# What does the toxin HicA ask of a nanobody?

The target is HicA, from Actinomycetota, the toxin half of a bacterial toxin-antitoxin pair. The sequence used here may be one domain of it.

Target sequence: MTKQKAIIKALRKAAKARNMPFEQAPRKGGNHDIWLLDGKMIVIPRHKEIPELTTASIYKQAAEKLGKDWWK

The binder is a nanobody, a single antibody domain that reaches its target mainly through three loops, CDR1, CDR2 and CDR3. Residues are numbered sequentially along each chain as shown, not by an antibody scheme.

Starting design: QVQLQESGGGLVQAGGSLRLSCAASGRTFSIDFMGWFRQAPGKEREFVAAIDVRDGATYDADSVKGRFAISRDNAKNTVYLQMNSLKPEDTAVYYCAALELPAPGSAAPAKYYWGQGTQVTVSS

Predicted starting complex, target first:
């Protein structure tokens, strides 16, 4: 399990290092947060703890912008 | 495996309204989110709005908050973007997008599908 806060922190840090905008889309309802990474939607479940396979999926979704294996 | 067809674009005076439609076909059961992006000449494509097709949650960009509303027709696999109080800066090609999240227990990345785009032009 990985904390949602840690996932967001990792994405923000990597986006900043690459001069990419990283901002949350305002949400109305639901069980997911959407973050915009240089215009790309990154969907993150609204839970304190995220399963490891889901965490890997989120990091891979961001890899188009941040590079292959950017989280390693 | 998912096709998206936009319609409803056109020319409108500032302060006017338009409603965009996007019909999804193909393997639509796999789609988790549908939404709209736009691209103005010389600019990058930017997020406008999205709807979670499972639970109806909606998401808007700050630039369109209070003016645009996304909605969905459950029976038709169709989403709409109601655009009110249009401004010249809303002029862009509007693209429908669909997002397929990976299956539970999969680390695969989410997958995007894109429509061909529809032009919206707002004259002053």
């Amino acid at each position: 399990m990985t904390k949602q806060k840690a996932i967001i922190k990792a994405l923000r840090k990597a986006a900043k290092a690459r001069n990419m905008p990283f901002e949350q889309a305002p949400r109305k309802g639901g069980n997911h947060d959407i973050w915009l990474l240089d215009g790309k939607m990154i969907v993150i479940p609204r839970h304190k703890e995220i399963p490891e396979l889901t965490t890997a999926s989120i990091y891979k979704q961001a890899a188009e912008k941040l590079g292959k294996d950017w989280w390693k | 495996q998912v096709q998206l067809q936009e319609s409803g674009g056109g020319l409108v005076q500032a302060g006017g309204s338009l409603r965009l439609s996007c019909a999804a076909s193909g393997r639509t059961f796999s789609i988790d989110f549908m939404g709209w992006f736009r691209q103005a000449p010389g600019k990058e494509r930017e997020f406008v709005a999205a709807i979670d097709v499972r639970d109806g949650a909606t998401y808007d960009a700050d630039s369109v908050k209070g003016r645009f509303a996304i909605s969905r027709d459950n029976a038709k696999n169709t989403v709409y973007l109601q655009m009110n109080s249009l401004k010249p800066e809303d002029t862009a090609v509007y693209y429908c997008a669909a997002l397929e999240l990976p299956a539970p227990g999969s680390a695969a990345p989410a997958k995007y599908y894109w429509g061909q785009g529809t032009q919206v032009t707002v004259s002053s």

How does this design sit? In the model, CDR1 places F33 against H32, I34, M41 and V43 of the target, a mostly hydrophobic patch on its strands. CDR2 runs along the target loop from P26 to N31: binder Y59 rests on R27 and I34 and hydrogen-bonds to the backbone of H32. CDR3 sets L101 against V43, then reaches the helices, where A107 meets L53, P109 meets K60 and Q61, and the backbone of A108 hydrogen-bonds to S57. Framework residues F37 and F47 add contacts around M41.

The structures and the binding effects described here are all computed estimates, and only experiments could confirm them.

Each variant below is built on the current lead, the best design so far. Try to answer each question before reading on.

## 1. Y59F + A110N

How is the thermodynamic favourability of binding affected by Y59F + A110N? In CDR2, Y59 covers R27 and I34 and hydrogen-bonds to the backbone of H32. In CDR3, A110 rests on Q61.

Prediction: It goes down. The starting design remains the current lead. The modelled binder settles in a different pose, with F59 against A56, K60 and W71 and N110 hydrogen-bonded to T54. Phenylalanine lacks the hydroxyl that tyrosine uses for hydrogen bonding, which may contribute, but the two substitutions cannot be separated here.

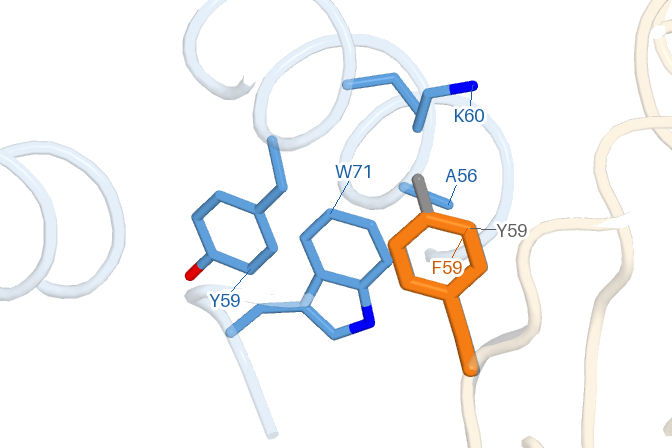
Y59F in close-up, with the old binder laid onto the new pose: old side chain gray, new one orange, and target residues A56, Y59, K60 and W71 blue. Here and below, any dashes link polar atoms that lie close in one sampled model; the text follows the consensus of the predictions, so the two can differ.

## 2. A57S

Would A57S hurt how this binder sticks to the target? A57, in CDR2, lies against G29 in the target loop.

Prediction: No, likely no real effect. The current lead is unchanged. S57 gains hydrogen bonds to the backbone of G29 and G30, yet the expected binding stays about the same. Perhaps the small polar group gives up as much contact with water as it gains from the loop.

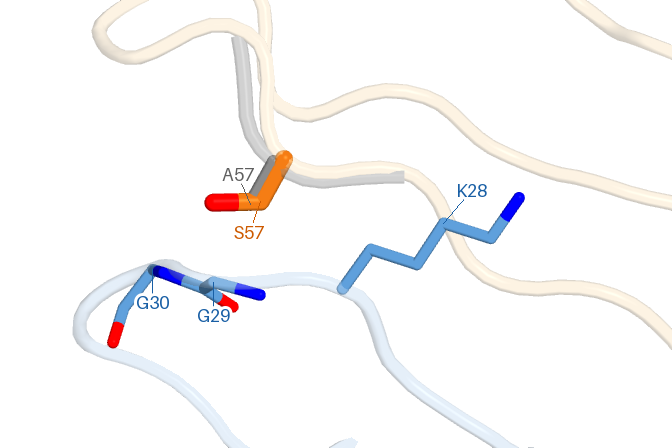
A57S in close-up, with target residues K28, G29 and G30.

## 3. L99P

Classify the effect of L99P on binding to the target: increased, decreased or unchanged? L99, in CDR3, makes only light contact with M41 and V43.

Prediction: Decreased, and by a large margin. The current lead stays in place. The model no longer places this variant reliably, so its contacts cannot be read. Proline restricts the backbone, and a likely reason is that CDR3 can no longer take the shape it needs.

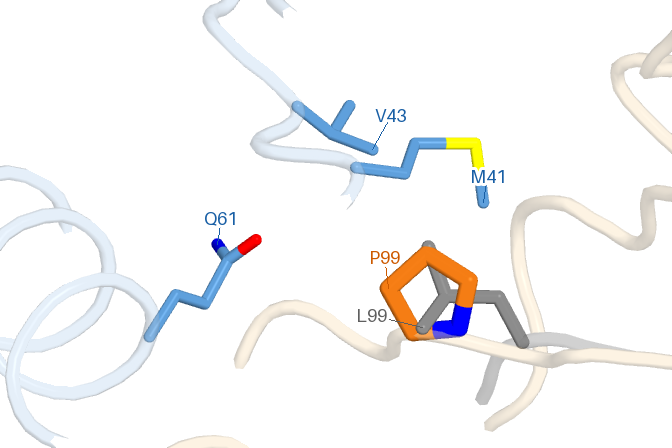
L99P in close-up, with target residues M41, V43 and Q61.

## 4. L101G + P109A

What happens to the thermodynamic favourability of binding with L101G + P109A? Both residues are in CDR3: L101 sits against V43, and P109 against K60 and Q61.

Prediction: It goes down, steeply. The current lead is kept. No dependable placement comes out of the model. Both substitutions remove hydrophobic side-chain surface, which probably weakens the loop's hold, but the pair does not show which loss matters more.

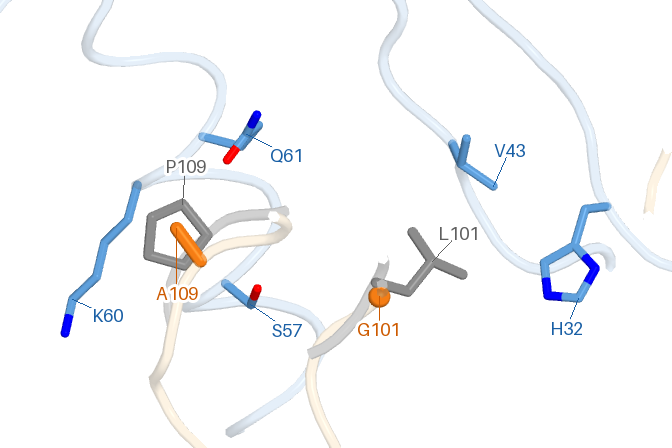
L101G and P109A in close-up, with target residues H32, V43, S57, K60 and Q61.

## 5. L101V

Would L101V, on its own, hurt how this binder sticks to the target? The residue replaced is the same CDR3 leucine, resting on V43, and valine is also hydrophobic.

Prediction: Yes, it's predicted to hurt, though not drastically. The current lead holds. V101 keeps no steady contact with the target, and framework F37 loses its contact with M41. Valine is smaller than leucine, so it may simply fall short of the strand.

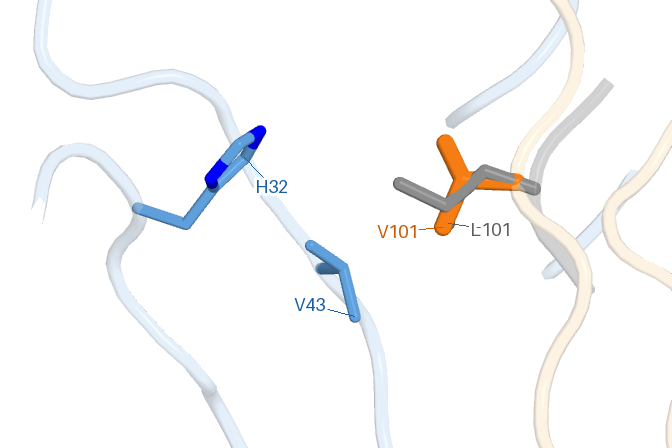
L101V in close-up, with target residues H32 and V43.

## 6. Y59N + L99E

Classify the effect of Y59N + L99E on binding: increased, decreased or unchanged? Y59 supplies the CDR2 contacts with R27 and I34 and the hydrogen bond to the backbone of H32, while L99 lightly meets M41 and V43.

Prediction: Decreased, and strongly. The current lead is not replaced. The model finds no placement it can trust. One substitution removes an aromatic ring and the other puts a negative charge near hydrophobic residues. Either could be costly, and this pair cannot divide the blame.

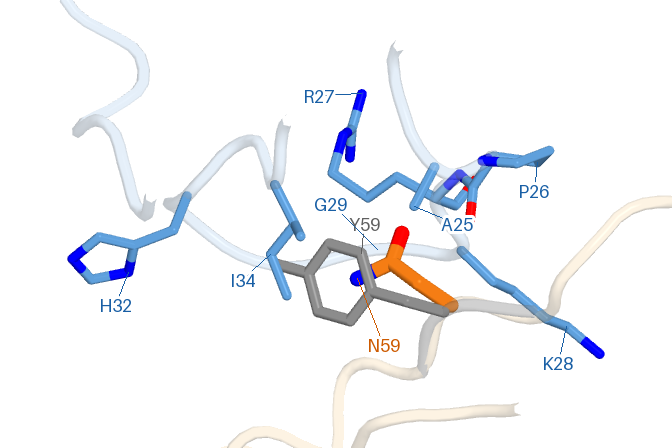
Y59N in close-up, with the variant laid onto the earlier design's pose and target residues A25, P26, R27, K28, G29, H32 and I34.

## 7. T58L

How does T58L affect the thermodynamic favourability of binding? T58, in CDR2, pairs with K28 through a hydrogen bond between the two backbones.

Prediction: It goes up. This variant becomes the current lead, so L58 is carried forward. The new side chain lies against R27. Leucine is larger and more hydrophobic than threonine, and the likely gain is added contact with the long arginine side chain.

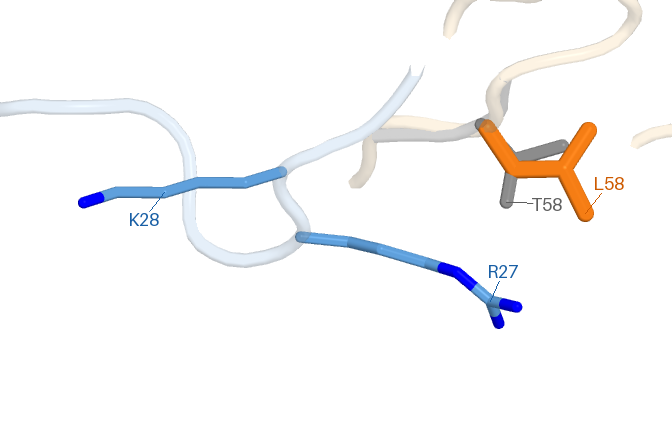
T58L in close-up, with target residues R27 and K28.

## 8. S106T

Would S106T hurt how this binder sticks to the target? S106, in CDR3, only grazes L53 and S57 on the target's helices, and threonine keeps the hydroxyl.

Prediction: Yes, it's predicted to hurt. The current lead, with L58, stays. T106 still touches lightly, now reaching T54 as well as L53 and S57. These contacts do not explain the drop.

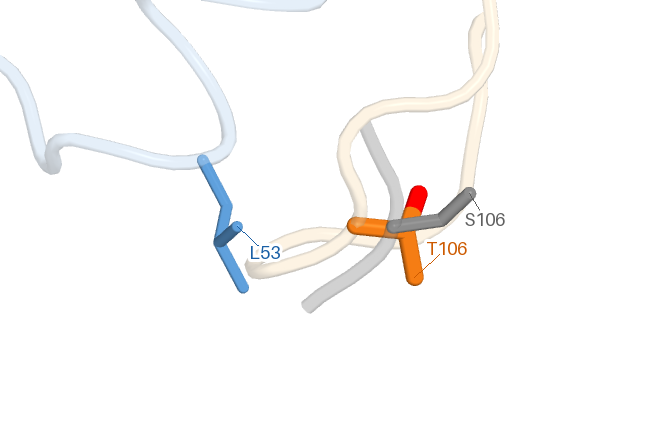
S106T in close-up, with target residue L53.

## 9. S106A

Classify the effect of S106A on binding: increased, decreased or unchanged? Here the same serine, with its slight contact with L53 and S57, loses its hydroxyl instead of gaining bulk.

Prediction: Decreased. The current lead is retained. A106 grazes L53, T54 and S57, much as threonine does. The contacts again give no clear reason, though serine is favored over both a bulkier and a less polar neighbor.

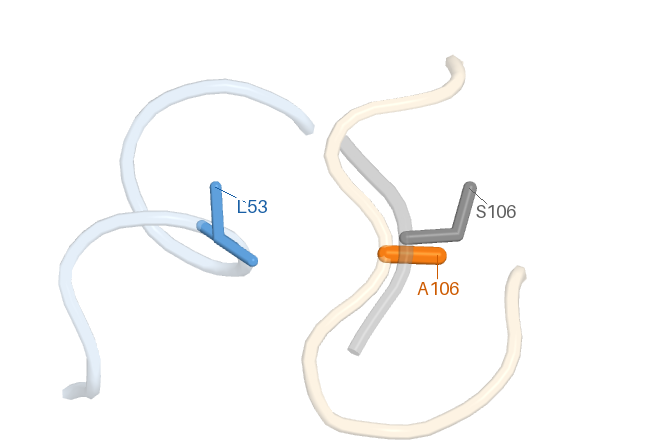
S106A in close-up, with target residue L53.

## 10. L101Y

How is the thermodynamic favourability of binding affected by L101Y? In the current lead, L101 lies against both H32 and V43.

Prediction: It goes down, by a wide margin. The current lead stands. Y101 keeps V43 and picks up P45, but its contact with H32 is gone. Tyrosine is bulkier than leucine and carries a polar hydroxyl, so it may suit this hydrophobic spot poorly.

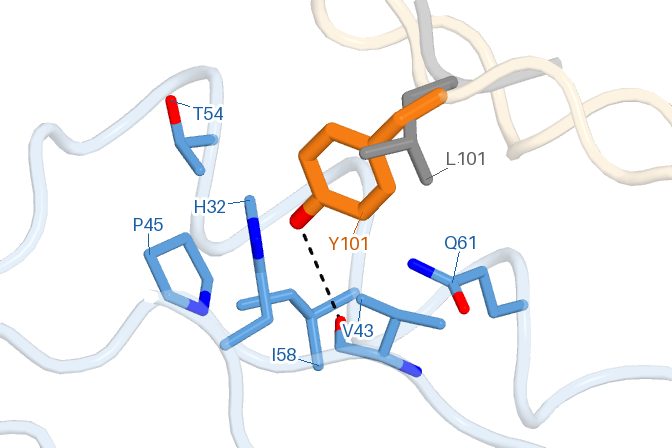
L101Y in close-up, with target residues H32, V43, P45, T54, I58 and Q61.

## 11. A110H

Would A110H hurt how this binder sticks to the target? A110, in CDR3, is a small residue resting on Q61, and histidine offers both more surface and a polar ring.

Prediction: Yes, it's predicted to hurt. The current lead does not change. Yet H110 touches V43 and Q61 and hydrogen-bonds to Q61, while binder D52 gains a hydrogen bond to H32. The listed contacts improve as the predicted binding worsens, so they do not explain the result.

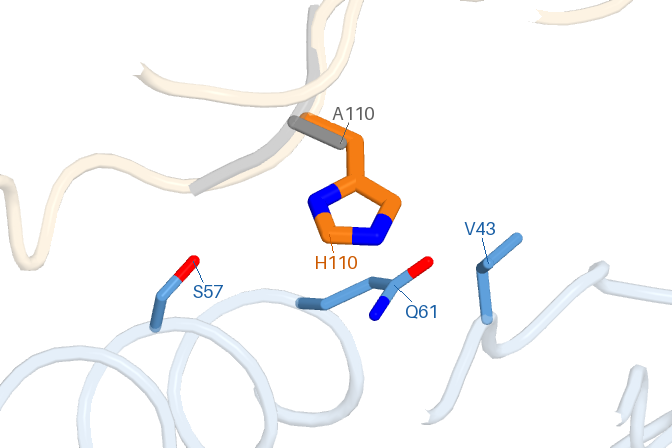
A110H in close-up, with target residues V43, S57 and Q61.

## 12. Y59N

Classify the effect of Y59N, now alone, on binding: increased, decreased or unchanged? Y59 still covers R27 and I34 and hydrogen-bonds to the backbone of H32.

Prediction: Decreased. The current lead keeps Y59. N59 reaches only I34. L99 gains contact with M41, but F37 and F47 both lose it. Asparagine is smaller and has no aromatic ring, so the likely cost is the lost cover over R27 and I34.

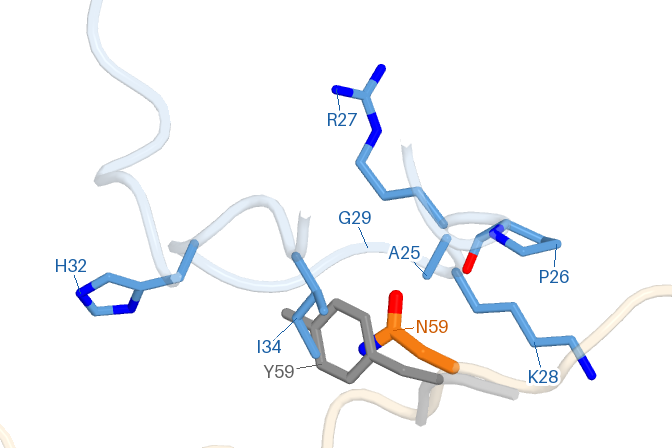
Y59N in close-up, with target residues A25, P26, R27, K28, G29, H32 and I34.

## 13. Y59W

What does Y59W do to the thermodynamic favourability of binding? The starting contacts are those of the same tyrosine, but this time the ring is kept and enlarged.

Prediction: It goes down. The current lead is unaltered. W59 covers A25, R27 and I34, but the hydrogen bond to the backbone of H32 is no longer seen. L99 gains M41, while F33 loses I34 and both F37 and F47 lose M41. The larger ring may disturb its surroundings.

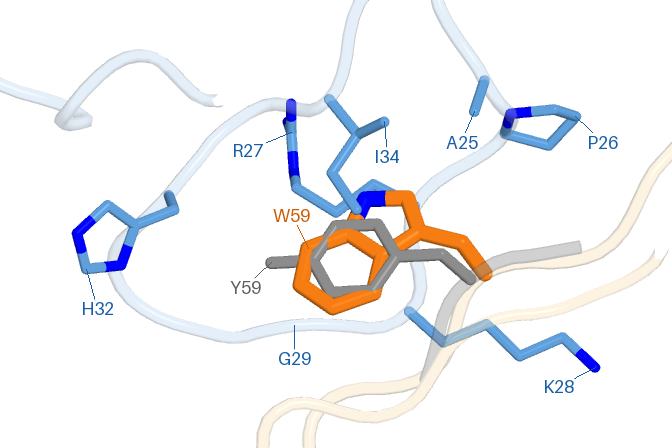
Y59W in close-up, with target residues A25, P26, R27, K28, G29, H32 and I34.

## 14. L58I + L101V

Would L58I + L101V hurt how this binder sticks to the target? L58 lies against R27, and L101 against H32 and V43. Both replacements are hydrophobic.

Prediction: Yes, it's predicted to hurt badly. The current lead keeps both leucines. The modelled placement is too uncertain to interpret. L101V alone was also unfavorable in the earlier design, so it may contribute here, but the share due to L58I is unknown.

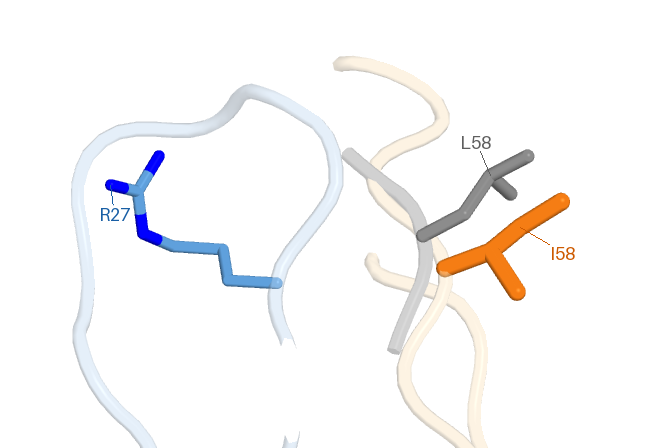
L58I in close-up, with target residue R27.

## 15. F33N + L58F

Classify the effect of F33N + L58F on binding: increased, decreased or unchanged? F33, in CDR1, covers H32, I34, M41 and V43, while L58 rests on R27.

Prediction: Decreased, to a large degree. The current lead remains. The model gives no reliable placement. Putting polar asparagine where an aromatic ring met a hydrophobic patch is a plausible cause, but L58F changes at the same time and cannot be cleared.

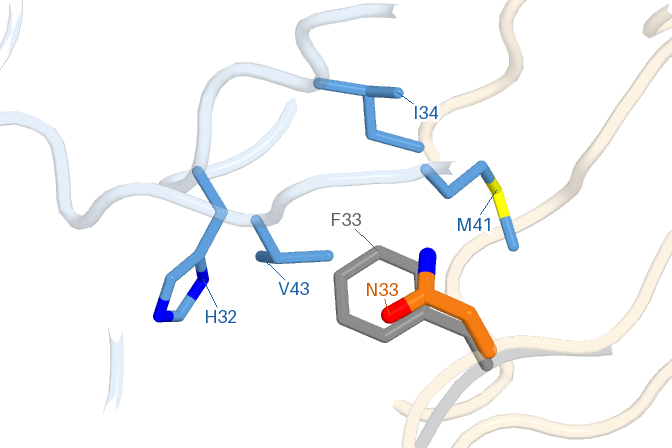
F33N in close-up, with target residues H32, I34, M41 and V43.

## 16. D52N

How is the thermodynamic favourability of binding affected by D52N? D52, in CDR2, has only slight contact with H32.

Prediction: It goes up. This variant becomes the current lead, carrying N52 alongside L58. N52 touches H32 just as lightly as before, so the contacts do not account for the gain. What certainly changes is charge: a negative side chain becomes a neutral one.

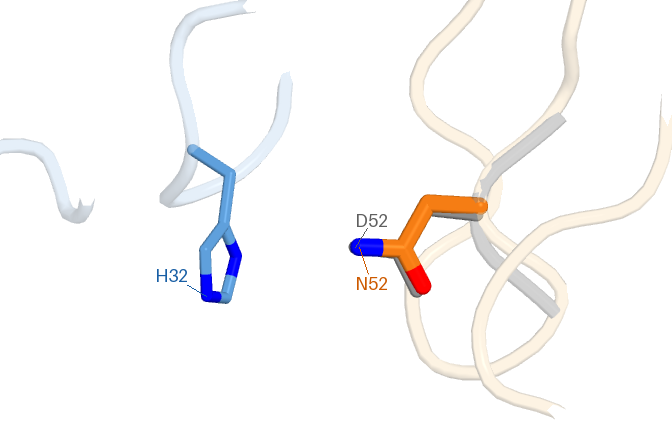
D52N in close-up, with target residue H32.

## 17. L101F

Would L101F hurt how this binder sticks to the target? In the current lead, L101 rests on V43, and phenylalanine is larger but still hydrophobic.

Prediction: Yes, it's predicted to hurt. The current lead keeps L101. F101 touches H32 as well as V43, and L99 gains M41, but A110 loses Q61. The bulkier ring may shift CDR3 away from its better fit.

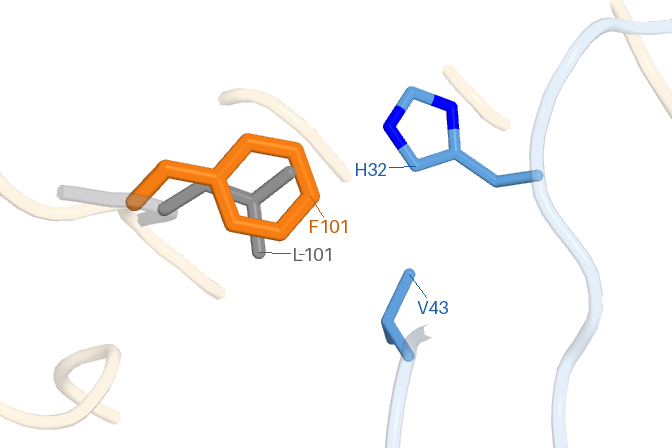
L101F in close-up, with target residues H32 and V43.

## 18. N52H + Y112Q

Classify the effect of N52H + Y112Q on binding: increased, decreased or unchanged? N52 lightly meets H32, and Y112, in CDR3, hydrogen-bonds to the backbone of M41.

Prediction: Increased. This variant becomes the current lead. H52 still only skims H32, and Q112 touches K40 and M41 lightly, without the earlier hydrogen bond. The contacts do not explain the gain, and the two substitutions cannot be credited separately.

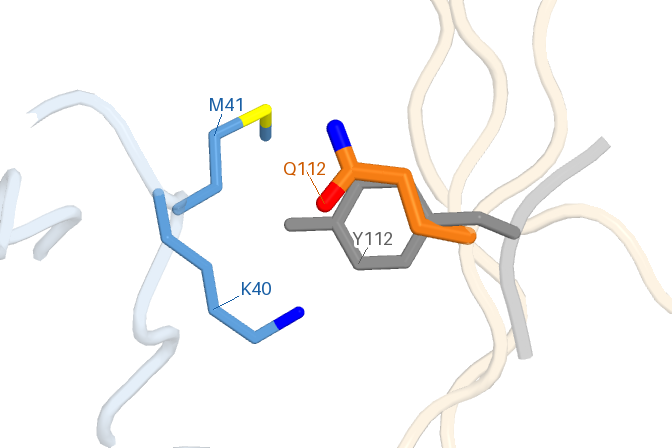
Y112Q in close-up, with target residues K40 and M41.

## The best design

The overall best is this N52H + Y112Q variant, which also carries T58L. Against the starting design it has D52H, T58L and Y112Q, and its predicted binding is far better. Confidence in the modelled interface is moderate.

Final design: QVQLQESGGGLVQAGGSLRLSCAASGRTFSIDFMGWFRQAPGKEREFVAAIHVRDGALYDADSVKGRFAISRDNAKNTVYLQMNSLKPEDTAVYYCAALELPAPGSAAPAKQYWGQGTQVTVSS

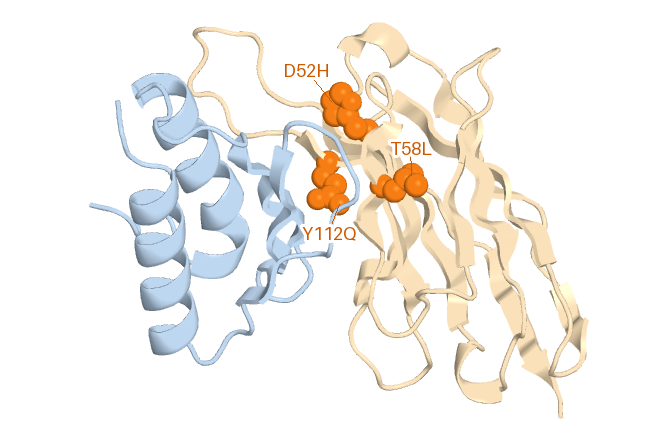
The whole final complex, with the target pale blue, the binder pale orange, and the side chains that differ from the start shown as orange spheres.

## What this target wants from a binder

The predictions favor hydrophobic side chains against the target's strands. F33 covers H32, I34 and V43 in the final model, and its one replacement, by asparagine, fared badly, though alongside L58F. At position 101, leucine is preferred: valine, phenylalanine and tyrosine each lowered predicted binding alone, and glycine did so in a pair. Both smaller and larger side chains are best avoided there.

Against R27 and I34, position 59 favors tyrosine, which combines a ring with a hydrogen bond to the backbone of H32. Asparagine and tryptophan each did worse alone, and phenylalanine did worse alongside A110N. Next to it, leucine at 58 beats threonine. Isoleucine and phenylalanine were tried there only in losing pairs, so their own effects remain open.

Near the helices, CDR3 seems to favor small residues: serine at 106 and alanine at 110, where an added hydrogen bond did not rescue histidine. At 99, proline is predicted to be very costly, and glutamate is doubtful, having been tried only with Y59N.

At 52, the predictions favor losing the negative charge. Asparagine helped alone, while histidine helped only together with Y112Q. The broader lesson is that extra contacts do not guarantee better predicted binding: keep the hydrophobic core and the tyrosine, and change their surroundings sparingly.